User: Which surface of the anaerobic ribonucleoside-triphosphate reductase-activating protein does this 82-residue minibinder cover?

Target: MISVIKIVEDTTVDGPGFRTTVYAAGCPNACPGCHNPQSWDIGAGTLMTTEEIMRVIRADEFADVTFSGGDPMFQPEGFAELAEAVKRETGKNIWCYTGYKFERLRHDRRQAELLQYIDVLVDGPYVESLRDRDVLFRGSRNQRLIDVQASLREGEVVLYAQ

Starting binder: SVREDINRIISDPRLSNFEKARAIFAVLMRYFPGLGYVGRPGIASSKKETREEAISALREAAKAIGDPKVERYIQKIIRHLQ

This is the structural model for those sequences.
């Protein structure tokens, strides 16, 4: 079960191509300038099963998957179940947005489990003073695009190329 | 040019129709980075002539590939450029 604000099909701003984006409820950070302050409360979402979410994901053969919204890493067990199903049933690419840093996620068992299914992690909190309209798929310059599978193999952060 | 890059993709016999559709989107992101941004407008600030050339090339690509699923994918791109 995941507390979900919304699922949006055909997003273009949350990773390459058209994607199905799952917007999680709940975020541990109340950042000034946050674009979605209503998503900080995990109770603001609707509880959805993995199967209910997978029906939306399967509906578009071409669209890959993005986890975003509040912070998917605030619901790591639910998103790990979903991510496993996405990989097993569809093989689709998964991007994940988080305010946590990659290095921190590896130290929590449940967040590390979710991380294993992620292809690209956009990590780091949004910082309004570092806002940069010219960078793709990031809201502020401090955020990184991380090739998660390469990083796990190498034992150090490998940035997503291009 | 955007047309040349799209035509190179169409002509590549190694790409499946699905791979062509995704490669075309990637080309469009290079010419129109606003496709990757919410709210403020790479698209709105792009030259009208360049958008019109891209839309024309996209329509030709959809016809040349001839796959209904790719056609729908390309129409989504066109809607974002208009």
């Amino acid at each position: 079960m995941i507390s979900v604000i919304k699922i949006v099909e055909d997003t273009t701003v949350d990773g390459p191509g058209f994607r199905t984006t799952v917007y999680a409820a709940g975020c541990p950070n109340a950042c000034p300038g946050c674009h979605n302050p209503q998503s900080w409360d995990i109770g603001a979402g609707t509880l959805m099963t993995t199967e209910e979410i997978m029906r939306v994901i399967r509906a578009d053969e071409f669209a890959d998957v993005t986890f975003s919204g509040g912070d998917p890493m605030f619901q790591p067990e639910g998103f790990a179940e979903l991510a496993e199903a996405v990989k097993r049933e569809t093989g689709k690419n998964i991007w994940c947005y988080t305010g946590y840093k990659f290095e921190r996620l590896r130290h929590d068992r449940r967040q590390a489990e979710l991380l294993q299914y992620i292809d690209v992690l956009v990590d780091g909190p949004y910082v309004e003073s570092l806002r940069d309209r010219d960078v793709l798929f990031r809201g502020s310059r401090n955020q990184r695009l991380i090739d998660v599978q390469a990083s796990l193999r190498e034992g150090e952060v490998v940035l997503y190329a291009q | 040019s955007v047309r040349e890059d799209i035509n190179r993709i169409i002509s590549d016999p190694r790409l499946s129709n699905f791979e062509k559709a995704r490669a075309i989107f990637a080309v469009l992101m290079r010419y129109f980075p606003g496709l990757g941004y919410v709210g403020r407008p790479g698209i709105a600030s792009s030259k009208k002539e360049t958008r019109e050339e891209a839309i024309s090339a996209l329509r030709e690509a959809a016809k040349a590939i001839g796959d209904p699923k790719v056609e729908r994918y390309i129409q989504k791109i066109i809607r974002h450029l208009q």

Expert: It covers a patch of loops and strands. From binder helix 2, Phe18 rests on target Phe62, Arg22 pairs with target Asp64, Phe25 lies against target Thr12, Gly17 and Phe18, and Met29 meets target Leu136 and Phe137. The following loop sets Tyr37 against target Arg133, Asp134 and Leu136. From helix 4, Tyr73, Ile77 and His80 gather around target Phe18, while Lys69 pairs with target Glu61 and Lys76 with target Asp10 and Asp60.

All structures and outcomes here are computed rather than measured. Each mutant carries swaps in the binder and is compared with the running best, initially the starting design.

User: What does p.Met29Ile + p.Tyr37Trp do?

Expert: Predicted affinity is about the same, so the starting design stays. Ile29 keeps target Leu136 but loses Phe137. Trp37 still lies against target Arg133 and Asp134, without the tyrosine's contact with Leu136 or its hydrogen bond to the Arg133 backbone.

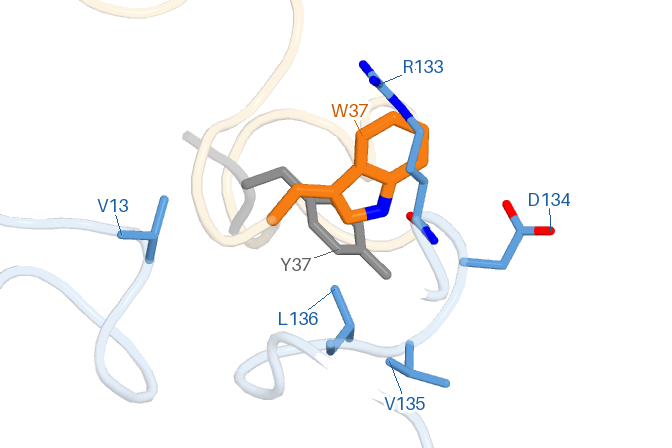
The p.Tyr37Trp swap beside target Arg133, Asp134 and Leu136, with the old side chain gray, the new one orange and target residues blue. Here and below, any dashes link polar atoms that lie close in one sampled model; the discussion ignores those that don't recur across predictions.

User: And p.Arg22Lys + p.Gly36Arg?

Expert: Computed binding holds level, and neither swap is kept. Lys22 preserves the salt bridge to target Asp64 but drops arginine's hydrogen bond to the Phe62 backbone. In the binder loop, Arg36 reaches target Leu136, while binder Met29 loses that contact.

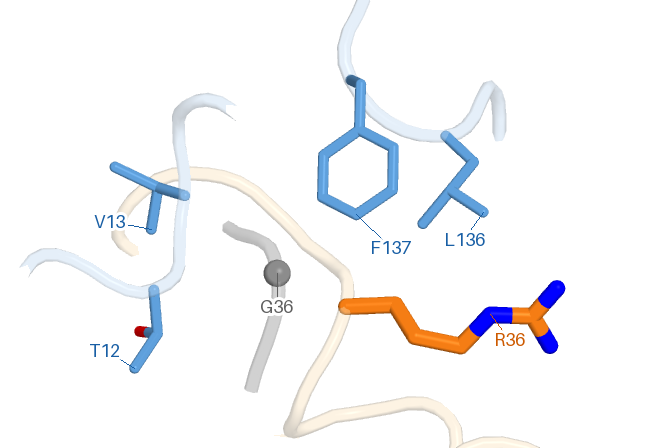
The p.Gly36Arg swap with target Thr12, Val13, Leu136 and Phe137.

User: What about p.Leu35Val?

Expert: The predicted effect is neutral, and leucine stays. This loop residue hydrogen-bonds to target Thr12 through its backbone. The mutant cannot be placed reliably on the target, so the fate of that bond is unknown.

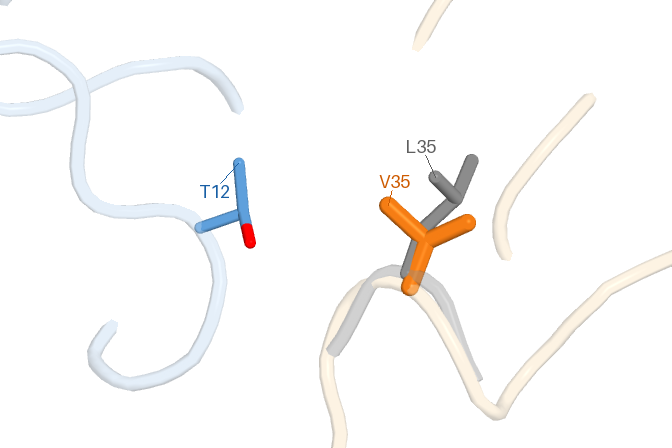
The p.Leu35Val swap with target Thr12.

User: How does p.Phe18Tyr fare?

Expert: Predicted affinity is far higher, making this the running best. The ring still rests on target Phe62, and now also touches and hydrogen-bonds to Asp64. The added hydroxyl probably suits a spot where an acid borders an aromatic surface. Binder Ala21 and Val70 also meet target Phe62, and binder Tyr73 bonds to the target Phe18 backbone, though binder His80 leaves target Thr12.

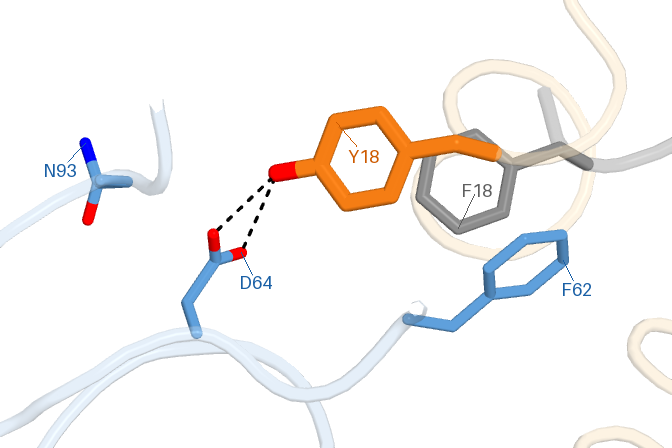
The p.Phe18Tyr swap with target Phe62, Asp64 and Asn93.

User: What happens with p.Ala21Pro + p.Tyr37Leu?

Expert: Computed binding goes down, so both are dropped. Pro21 touches target Phe62 as alanine does. Leu37 stays against target Asp134 and Leu136 but loses tyrosine's hydrogen bond to the Asp134 backbone. Either that loss or proline straining helix 2 could be responsible.

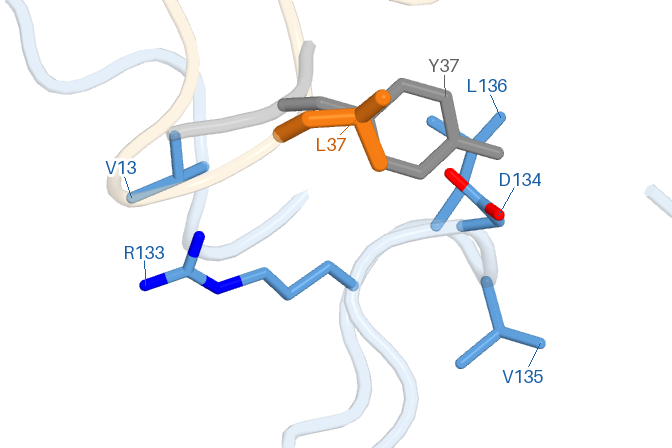
The p.Tyr37Leu swap with target Arg133, Asp134 and Leu136.

User: And p.Phe25His + p.Ile77Leu?

Expert: The predicted effect is positive, and both join the running best. His25 keeps target Gly17 and Phe18 but leaves Thr12, while Leu77, like isoleucine, touches target Phe18. Binder Arg22 gains target Gly17, and binder Leu35 loses its bond to target Thr12. The fit around target Phe18 may improve, but neither swap can be credited alone.

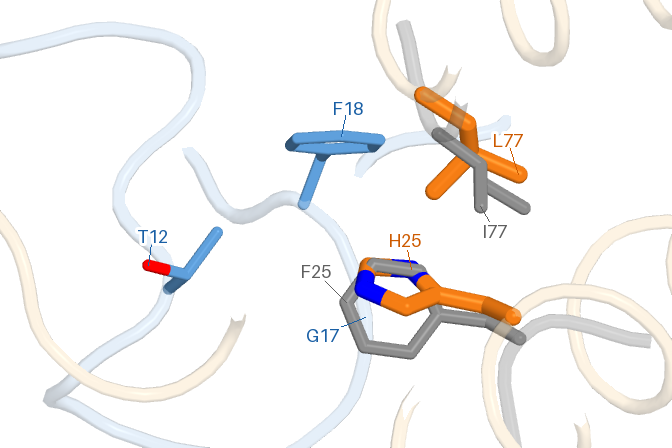
The p.Phe25His + p.Ile77Leu swaps with target Thr12, Gly17 and Phe18.

User: What comes of p.Val38Pro + p.His80Leu?

Expert: Computed binding goes up, and the pair is carried forward. Pro38 only grazes target Val13, which valine rests against, and Leu80 replaces histidine on target Phe18. Binder Tyr37 now meets target Val13, and hydrogen bonds appear from the binder Gly36 backbone to target Thr12 and from binder Arg72 to the target Ala59 backbone. Proline may steady the loop, or leucine may better suit the aromatic ring.

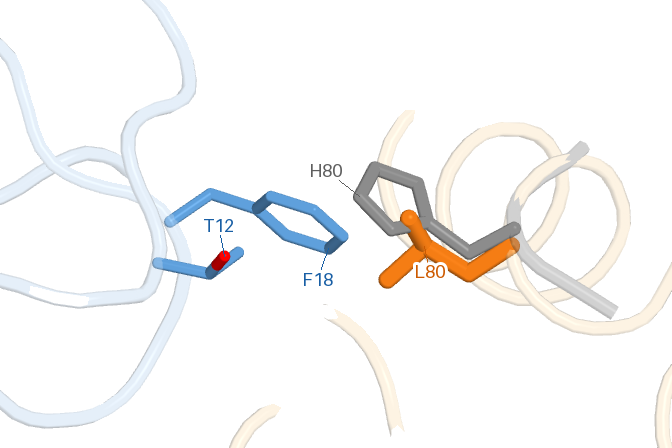
The p.His80Leu swap with target Thr12 and Phe18.

User: What does p.Gly39Ser do?

Expert: It leaves predicted affinity essentially unchanged and is not kept. Gly39 only brushes target Arg133, and serine finds no lasting partner. The bond from binder Arg72 to target Ala59 disappears at no evident cost.

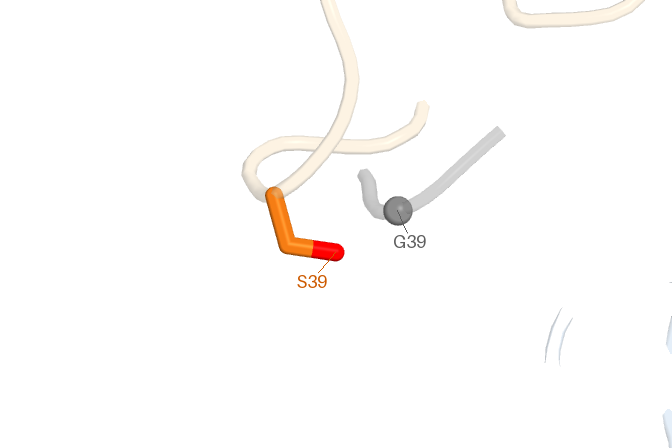
The p.Gly39Ser swap, with the old binder laid onto the new pose and no target residue near enough to draw.

User: How about p.Tyr18Ser?

Expert: Computed binding goes down sharply, so tyrosine stays. Serine still touches target Phe62 but loses both packing and hydrogen bonding with Asp64, and binder Arg22 leaves target Pro16 and Gly17. A hydroxyl alone seems insufficient without a ring to carry it to the acid.

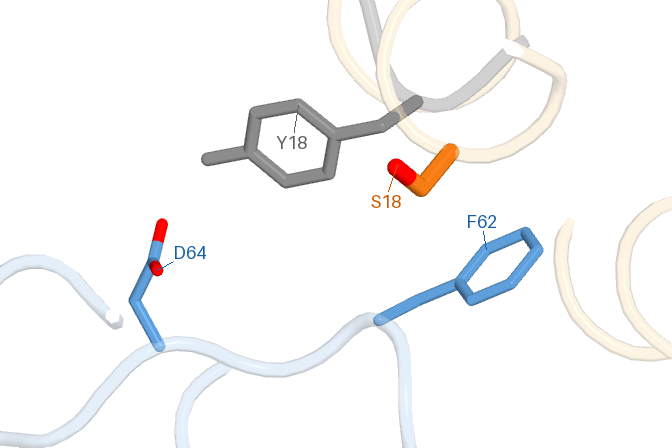
The p.Tyr18Ser swap with target Phe62 and Asp64.

User: And p.His25Tyr + p.Lys69Glu?

Expert: The predicted effect is strongly negative, and neither is retained. Tyr25 touches target Gly17 and Phe18 just as histidine does. Glu69, however, replaces a salt bridge to target Glu61 with two neighbouring negative charges. Repulsion is a plausible cause, though the larger ring at 25 may contribute.

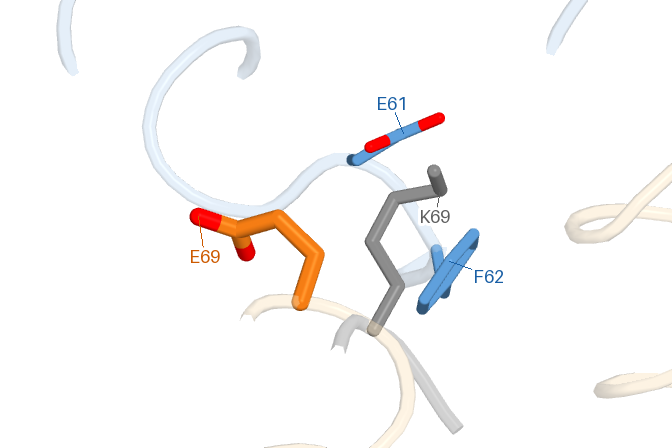
The p.Lys69Glu swap with target Glu61 and Phe62.

User: What happens with p.Arg72Ala?

Expert: Computed binding hardly moves, and the running best stands. Alanine gives up this helix 4 position's salt bridge to target Asp60 and hydrogen bond to the Ala59 backbone. Those links may be dispensable, or offset by new bonds from binder Arg40 and Tyr73 to the target backbone.

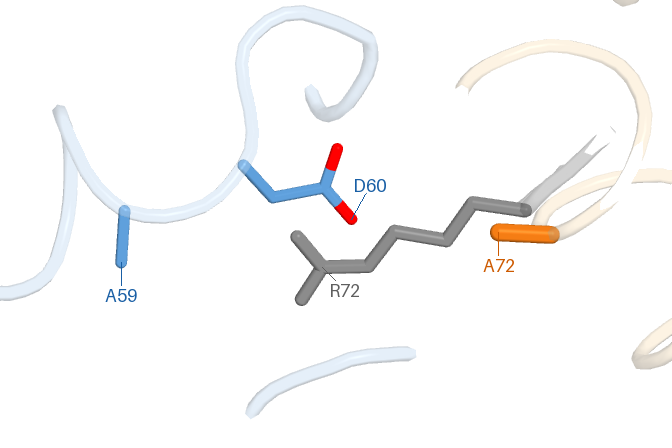
The p.Arg72Ala swap with target Ala59 and Asp60.

User: How does p.Lys76Leu fare?

Expert: Predicted affinity is far lower, so lysine remains. Lys76 lies against target Phe18 and bridges the acids Asp10 and Asp60. Leucine cannot pair with either acid, a likely explanation, although the mutant has no dependable structure to check.

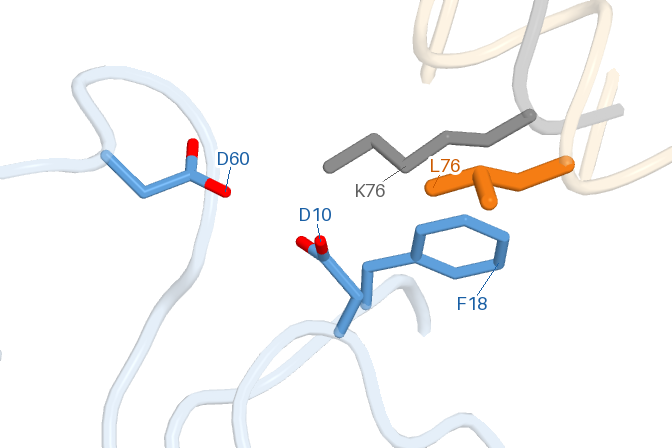
The p.Lys76Leu swap with target Asp10, Phe18 and Asp60.

User: And p.Val70Leu + p.Lys76Leu?

Expert: Again the predicted effect is strongly negative, and both are discarded. Val70 ordinarily touches target Phe62, but this mutant's placement is too uncertain to read contacts from. Replacing Lys76 produces a large drop by itself, so little can be learned about Leu70.

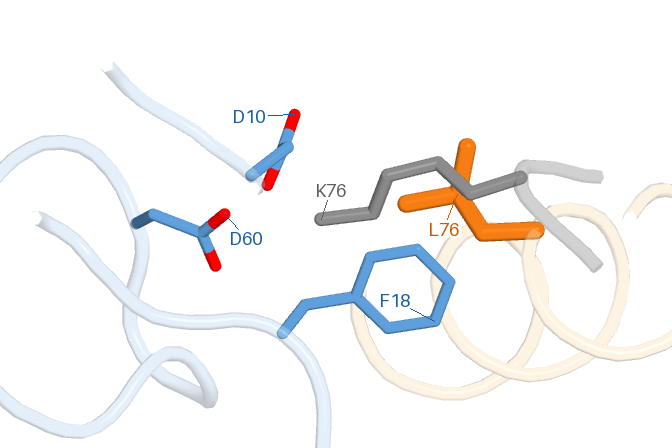
The p.Lys76Leu swap in the double mutant, with target Asp10, Phe18 and Asp60.

User: What about p.Arg22Leu + p.Tyr37Trp?

Expert: This mutant has lower predicted affinity and is set aside. Leu22 loses target Pro16 and the Asp64 salt bridge, and scarcely reaches Gly17. Trp37 keeps target Val13 and Leu136 but lacks tyrosine's bond to the Phe137 backbone. Binder Arg72 also leaves target Ala59 and Asp60. Since Trp37 is tolerated in an earlier pair, the missing charge at 22 is a suspect, though unproven.

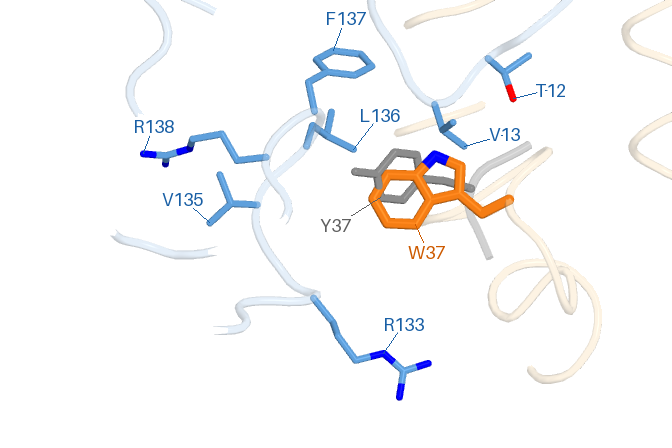
The p.Tyr37Trp swap with target Val13, Leu136 and Phe137.

User: What comes of p.Asn17Phe + p.Arg40Ile?

Expert: Computed binding goes down steeply, so neither is adopted. On helix 2, Phe17 settles against target Phe62, which asparagine only skims. In the loop, Ile40 loses arginine's contact with target Leu136 and just brushes Arg133. Binder Arg22 also leaves target Pro16 and Gly17. These contacts do not clearly explain so large a drop.

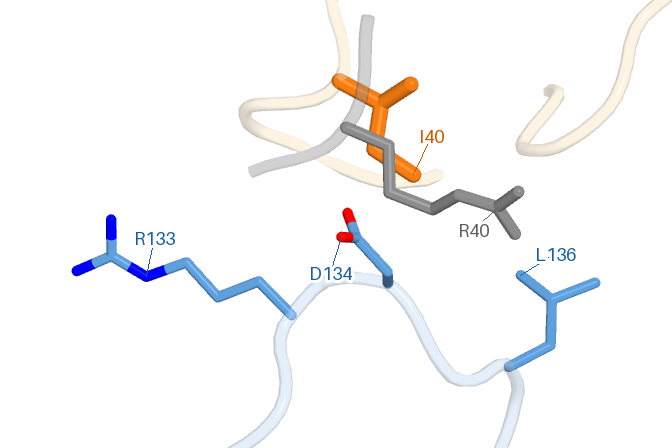
The p.Arg40Ile swap with target Arg133, Asp134 and Leu136.

User: And p.Arg22Tyr + p.Lys69Arg?

Expert: The predicted effect is negative, leaving the running best in place. Tyr22 keeps target Pro16 and Gly17 but trades the Asp64 salt bridge for hydrogen bonds to that acid and the nearby backbone. Arg69 preserves lysine's contacts with target Glu61 and Phe62, while binder Arg72 loses target Ala59 and Asp60. Neutral hydrogen bonds may not replace a charge pair, but the swaps are not tested separately.

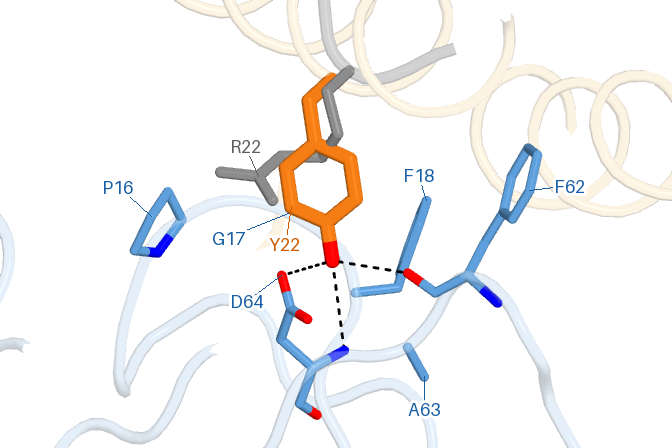
The p.Arg22Tyr swap with target Pro16, Gly17, Phe62 and Asp64.

User: What does p.Lys69Phe do?

Expert: Predicted affinity is much lower, and lysine stays. Phenylalanine touches target Glu61 and Phe62 but cannot form the salt bridge. The binder shifts, with its Tyr18 and Ala21 leaving target Phe62 and its Arg72 pairing with target Glu61 instead. The charge at 69 probably helps position the binder.

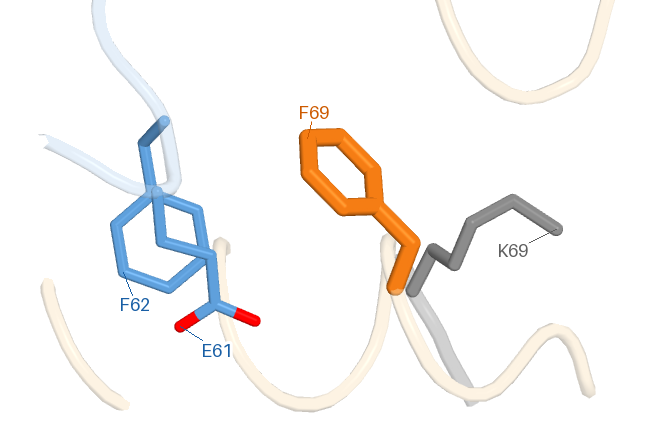
The p.Lys69Phe swap with target Glu61 and Phe62, the old binder laid onto the new pose.

User: Which design is best overall, and what does this target want?

Expert: The best carries p.Phe18Tyr + p.Phe25His + p.Val38Pro + p.Ile77Leu + p.His80Leu, with far higher predicted affinity than the start and a confidently modelled interface.

Final binder: SVREDINRIISDPRLSNYEKARAIHAVLMRYFPGLGYPGRPGIASSKKETREEAISALREAAKAIGDPKVERYIQKLIRLLQ

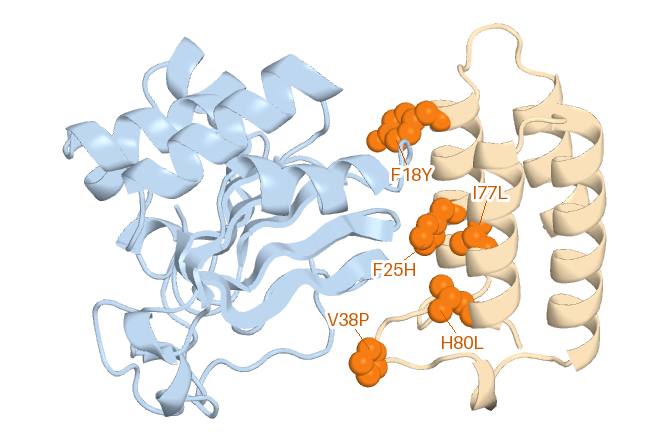
The whole final complex, with the target pale blue, the binder pale orange and side chains that differ from the start as orange spheres.

The predictions favor a binder that covers two target phenylalanines and pairs with the acids beside them. Binder Tyr18, Ala21, Val70 and Tyr73 surround target Phe62, while binder His25, Tyr73, Leu77 and Leu80 cover target Phe18. The clearest preference is tyrosine at binder position 18, offering both a ring and a hydroxyl that reaches target Asp64. His25 with Leu77, and Pro38 with Leu80, are supported only as pairs.

They also favor positive side chains at binder 76, between target Asp10 and Asp60, at 69, beside target Glu61, and less certainly at 22, beside target Asp64. Binder Arg72 appears dispensable, and the loop tolerates several swaps, although its Tyr37 remains against target Val13 and Leu136.

The predictions argue against shrinking binder Tyr18 to serine, removing its hydroxyl, or making Lys69 or Lys76 hydrophobic. Paired swaps add more tentative warnings against an acid at 69, an uncharged residue at 22, proline within helix 2, and Phe17 combined with Ile40.